# Nanobody mutations against the YcgL domain-containing protein WQ56_16650

A lone tryptophan sits in a loop near the end of the target chain, taken from the YcgL domain-containing protein WQ56_16650 of Pseudomonadota. It formed part of the site covered by the binder, a nanobody of 118 residues.

Target sequence: MHAYVYKSQRKADTYVYLAARDAFDVLPAPLRAELGALAFVLDVALTPDRRLARENPAHVRENLQAQGFHLQMPPRAAADPLTEDWSGDA

Starting nanobody: ELQLVESGGGLVQAGGSLTVSCAASGRTISIFLMGWSRQAPGKERELVAVIDLNGRKKYADTVKGRFTISRDNAKNTLYLQMNSLKPEDTAMYYCAAYDFFDGGKYYWGQGTQVTVSG

Residues are numbered sequentially along each chain, with no antibody numbering scheme. At the start, that tryptophan, target W86, lay against binder L47, V50 and K58. The binder's CDR1 loop met the helix bearing target P30, L31 and E34, CDR2 reached the strand residue L71, and CDR3 spread over that helix and several target loops. All structures and binding effects here are model predictions, so experiments might show something different.

## Step 1: Y to F at position 106

With Y changed to F at position 106, the binder was predicted to hold the target more loosely. This CDR3 tyrosine had rested against target P81 and L82. Phenylalanine lacks only the hydroxyl, yet the variant could not be placed reliably, and the contacts did not explain why. The starting design remained the current lead.

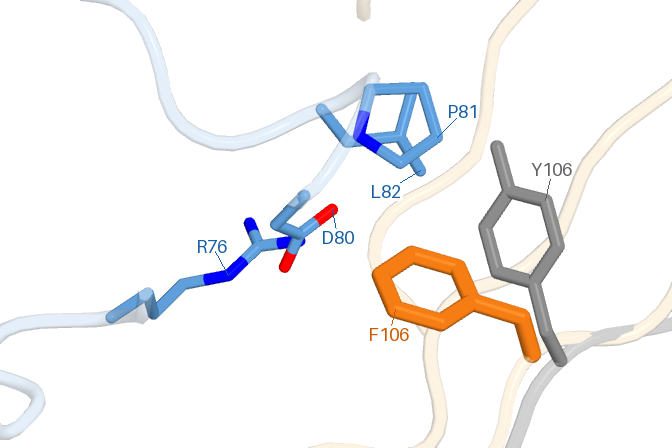
Y to F at position 106, with the old side chain in gray, the new one in orange, and target R76, D80, P81 and L82 in blue. These views use one predicted model apiece and draw its polar contacts as dashes; a bond that most other predictions lack is treated as absent in the text.

## Step 2: Y to I at position 106

Checked in silico, Y to I at position 106 looked like a wash, and it was not kept. Isoleucine only grazed target P81 and gave up the packing on L82. Since it has neither ring nor hydroxyl, the phenylalanine result cannot simply mean that the hydroxyl was essential.

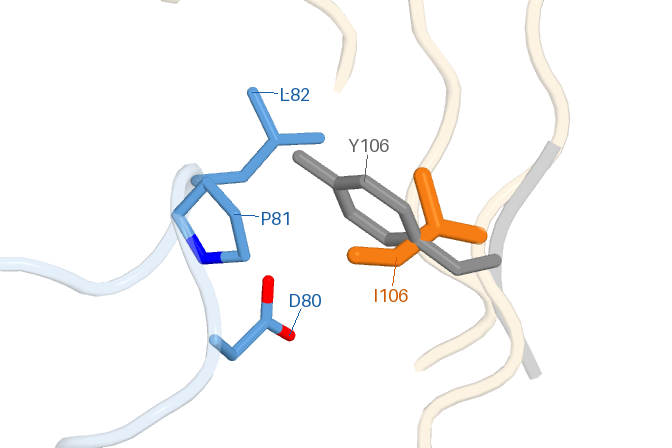
Y to I at position 106, beside target D80, P81 and L82.

## Step 3: R to Q at position 27

Between the current lead and the variant with R to Q at position 27, the better predicted binder was the lead. The CDR1 arginine had made only glancing contact with target E34, and the variant gave no dependable pose. Glutamine is neutral, so the mutation may have removed a useful attraction to that glutamate.

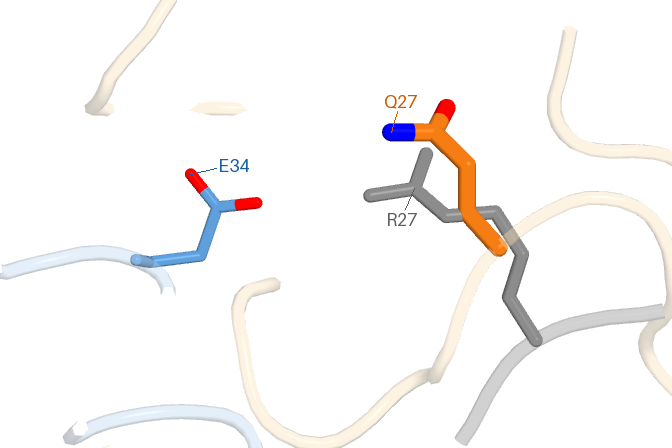
R to Q at position 27, beside target E34.

## Step 4: F to D at position 101

With F to D at position 101, binding was expected to decrease relative to the current lead. This CDR3 ring had nestled among target K11, L31, E34 and L35, whereas the variant's placement was uncertain. A short, charged aspartate probably suited neither the leucines nor the like-charged E34. Phenylalanine stayed.

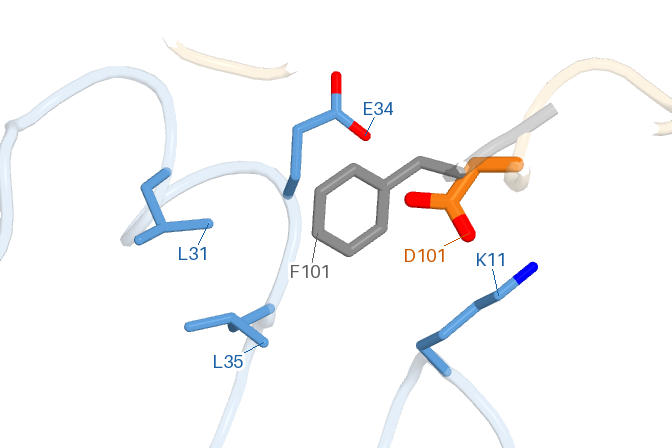
F to D at position 101, laid onto the earlier design's pose, with target K11, L31, E34 and L35.

## Step 5: F to R at position 101

Once F became R at position 101, the binder's modelled grip loosened, and the mutation was dropped. Arginine might in principle pair with target E34, but no trustworthy pose emerged. That both charges fared worse suggests the patch around target L31 and L35 prefers a hydrophobic partner.

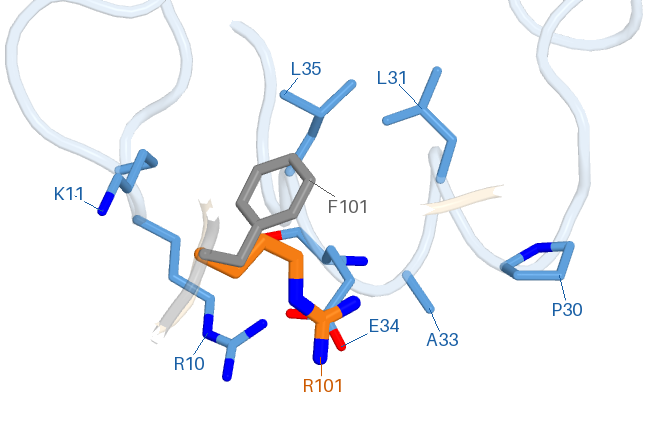
F to R at position 101, laid onto the earlier design's pose, near target residues including K11, L31, E34 and L35.

## Step 6: N to F at position 54

In the computation, N to F at position 54 looked like a downgrade. The CDR2 asparagine had packed against target N63 and L71, hydrogen bonded to the backbone of L71, and made a backbone hydrogen bond with Q67. The variant had no reliable pose. A bulky ring with no hydrogen-bonding groups was plausibly a poor fit, and asparagine was retained.

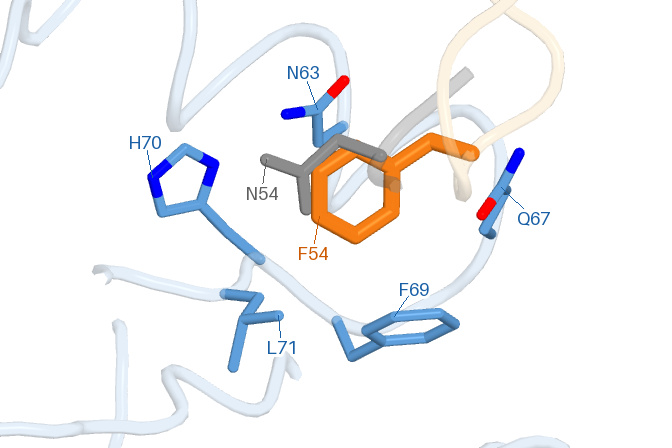
N to F at position 54, among target N63, Q67, F69, H70 and L71.

## Step 7: N to Q at position 54

Set against N to Q at position 54, the current lead was predicted to be the better binder. Glutamine keeps the amide but extends it by one carbon, and this variant could not be positioned with confidence either. The bond to the backbone of target L71 may therefore depend on reach as well as polarity.

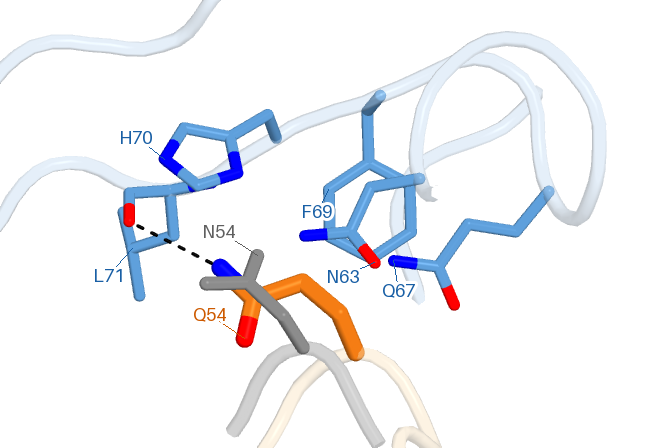
N to Q at position 54, among target N63, Q67, F69, H70 and L71.

## Step 8: T to S at position 28

With T to S at position 28, binding was expected to increase, and the variant became the current lead. Both residues lay against target P30 from CDR1. Serine keeps the hydroxyl and sheds a methyl group, which may have eased the fit against the proline, although the unchanged contact did not reveal a cause.

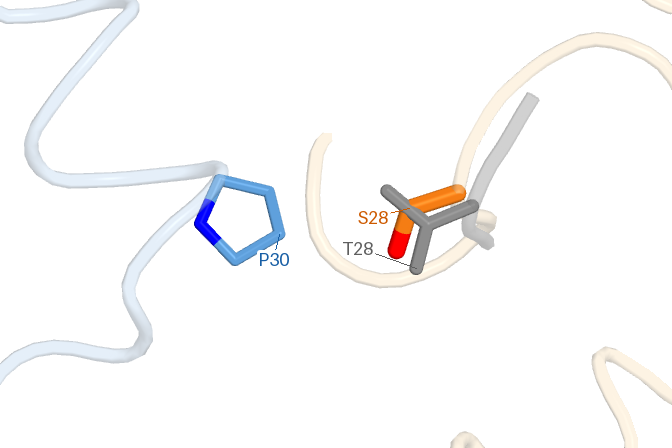
T to S at position 28, beside target P30.

## Step 9: R to G at position 56

With R changed to G at position 56, the binder was predicted to bind much as before. In the current lead, this CDR2 arginine leaned on target H59. Glycine made no lasting contact, while binder Y106 gained packing against target D80. The arginine seemed dispensable, but the mutation was not carried forward.

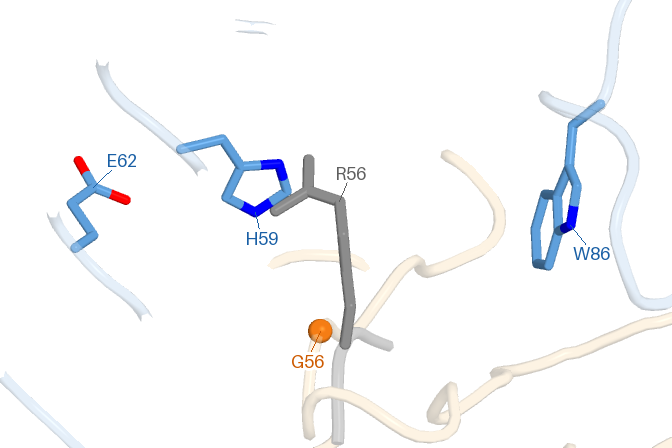
R to G at position 56, with target H59, E62 and W86.

## Step 10: F to D at position 101, alongside S28

Checked in silico on the lead carrying S28, F to D at position 101 looked like a severe downgrade and was discarded. The ring had still been seated among target K11, L31, E34 and L35, and the variant again lacked a credible pose. The apparent need for a hydrophobic side chain thus held in both backgrounds.

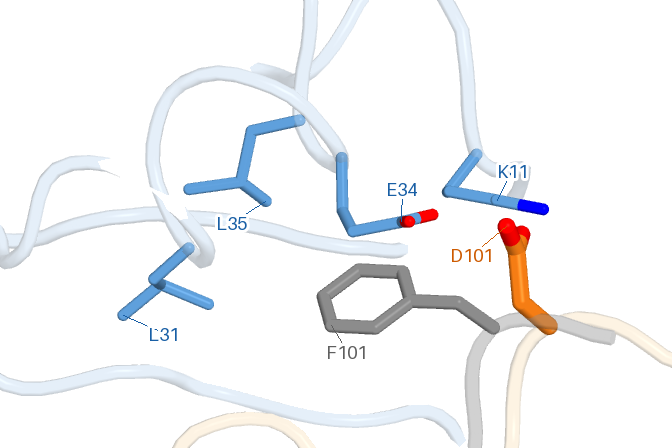
F to D at position 101, laid onto the earlier design's pose, beside target K11, L31, E34 and L35.

## Step 11: Y to H at position 98

Of the current lead and the variant with Y to H at position 98, neither was the better predicted binder. This CDR3 tyrosine had touched target D80 and L82 in the starting design but had no persistent partner in the current lead. Histidine merely brushed target W86, so little was apparently lost or gained. Tyrosine stayed.

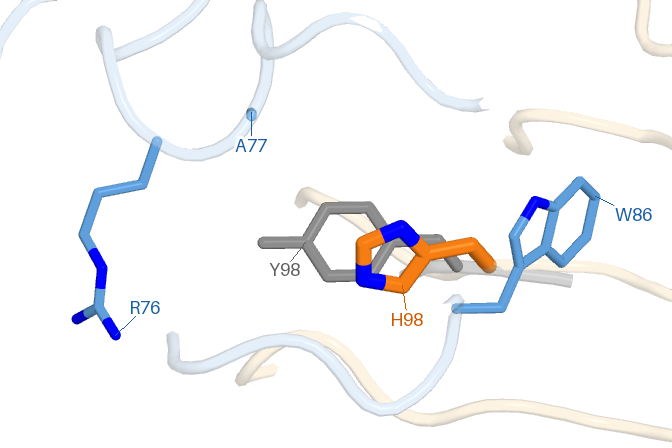
Y to H at position 98, with target R76, A77 and W86.

## Step 12: K to D at position 57

With K to D at position 57, binding was expected to stay level, and the lead was unchanged. Neither residue engaged the target steadily from this CDR2 position, which probably explains why even a charge reversal was tolerated.

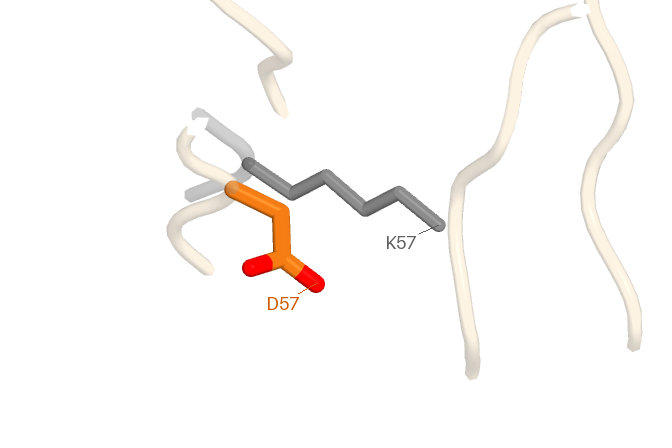
K to D at position 57, with no target residue close enough to be drawn.

## Step 13: F to V at position 100

Once F became V at position 100, the binder was predicted to bind far more tightly, making this variant the current lead. The CDR3 phenylalanine had lain against target M73, P74 and A77. Valine kept M73 and A77, while the neighboring binder residue F101 picked up P74. The smaller hydrophobic side chain may have let CDR3 settle more comfortably against this target loop.

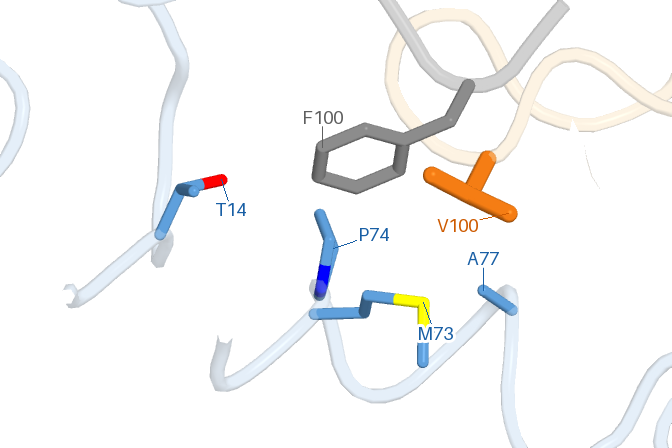
F to V at position 100, among target T14, M73, P74 and A77.

## Step 14: D to G at position 99

In the model, D to G at position 99 looked like a downgrade, so aspartate stayed. Neither residue held a stable contact with the target, but binder F101 lost its packing against target P74. Glycine frees the backbone, so the aspartate may have helped indirectly by keeping CDR3 in shape.

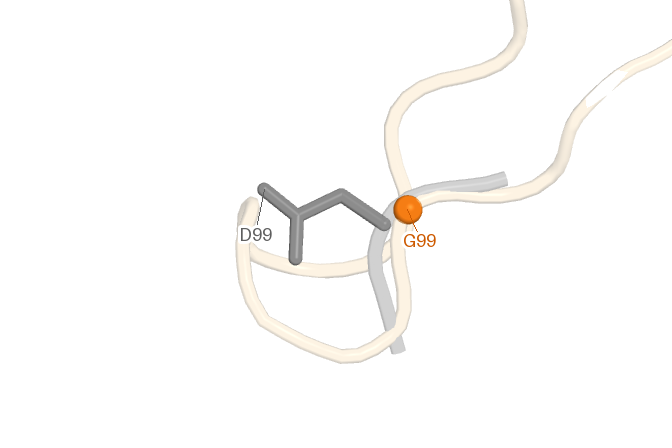
D to G at position 99, with no target residue near enough to be shown.

## Step 15: N to F at position 54, alongside S28 and V100

Compared with N to F at position 54, the current lead was by far the better predicted binder. Asparagine had kept its packing on target N63 and L71 and its hydrogen bonds with Q67 and L71, whereas the variant again could not be placed securely. The gains elsewhere had apparently not relaxed the need for a compact polar residue here.

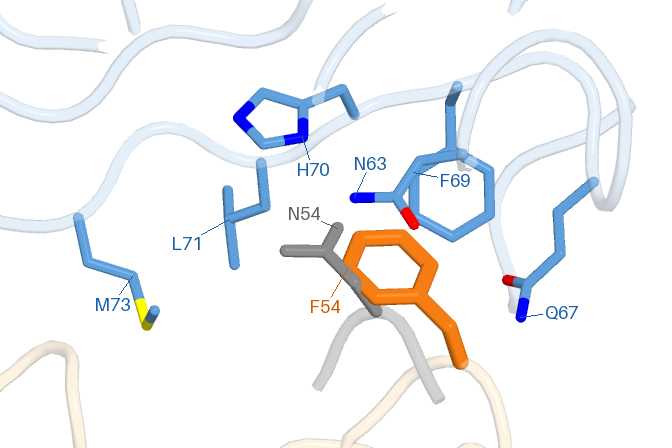
N to F at position 54, among target N63, Q67, F69, H70, L71 and M73.

## Step 16: S to L at position 30

With S to L at position 30, binding was expected to increase, and the mutation was kept. The CDR1 serine had only skimmed target P28, P30 and L31. Leucine packed against P28, although binder F101 lost its contact with target L31. A larger nonpolar surface against the proline ring plausibly outweighed that loss.

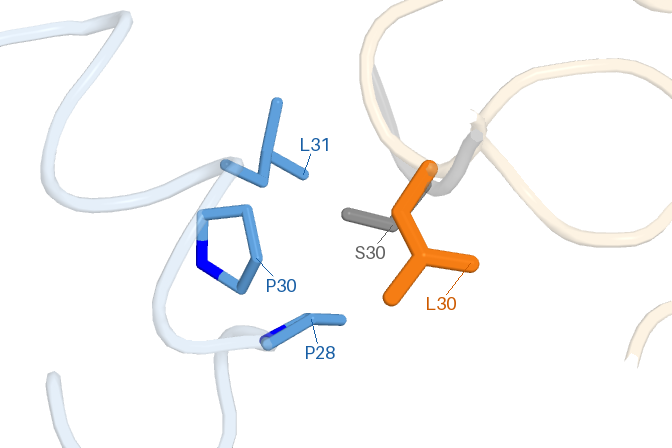
S to L at position 30, beside target P28, P30 and L31.

## The resulting design

The best design overall combined T to S at position 28, S to L at position 30 and F to V at position 100. It was predicted to bind far better than the start, and its interface was modelled with confidence.

Final nanobody: ELQLVESGGGLVQAGGSLTVSCAASGRSILIFLMGWSRQAPGKERELVAVIDLNGRKKYADTVKGRFTISRDNAKNTLYLQMNSLKPEDTAMYYCAAYDVFDGGKYYWGQGTQVTVSG

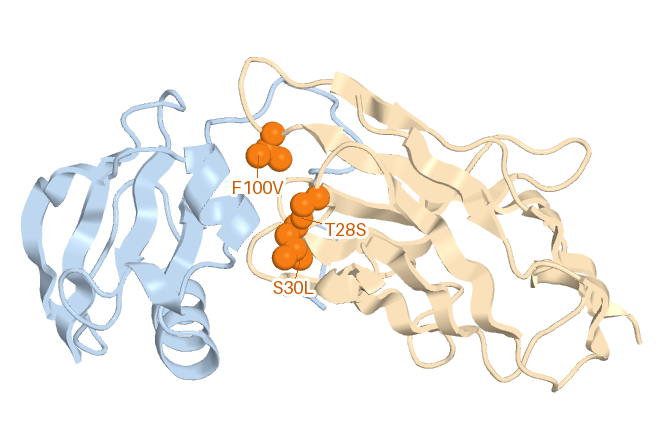
The whole final complex, with the target in pale blue, the binder in pale orange, and the mutated side chains S28, L30 and V100 as orange spheres.

## What this target wants from a binder

The predictions favored two anchors on the binder. One was a hydrophobic ring at position 101, which finished against target K11, T14, E34, L35 and P74. The other was asparagine at position 54, hydrogen bonded to the target strand at L71. Around them, the preferred size depended on the position: a small serine at 28 against target P30, a larger leucine at 30 against P28, and a compact valine at 100 against M73.

In the final model, binder R27 and D102 formed salt bridges with target E34 and K11, respectively. Binder L33, L47, V50 and K58 covered the target loop from L82 to W86, while binder I31 met the helix at P30 and binder L53 met L71 and M73. Of these binder residues, only R27 was tested by mutation.

The predictions argued against aspartate or arginine at binder position 101, phenylalanine or glutamine at 54, glutamine at 27, glycine at 99 and phenylalanine at 106. Isoleucine at 106 and the mutations tried at 56, 57 and 98 made little predicted difference.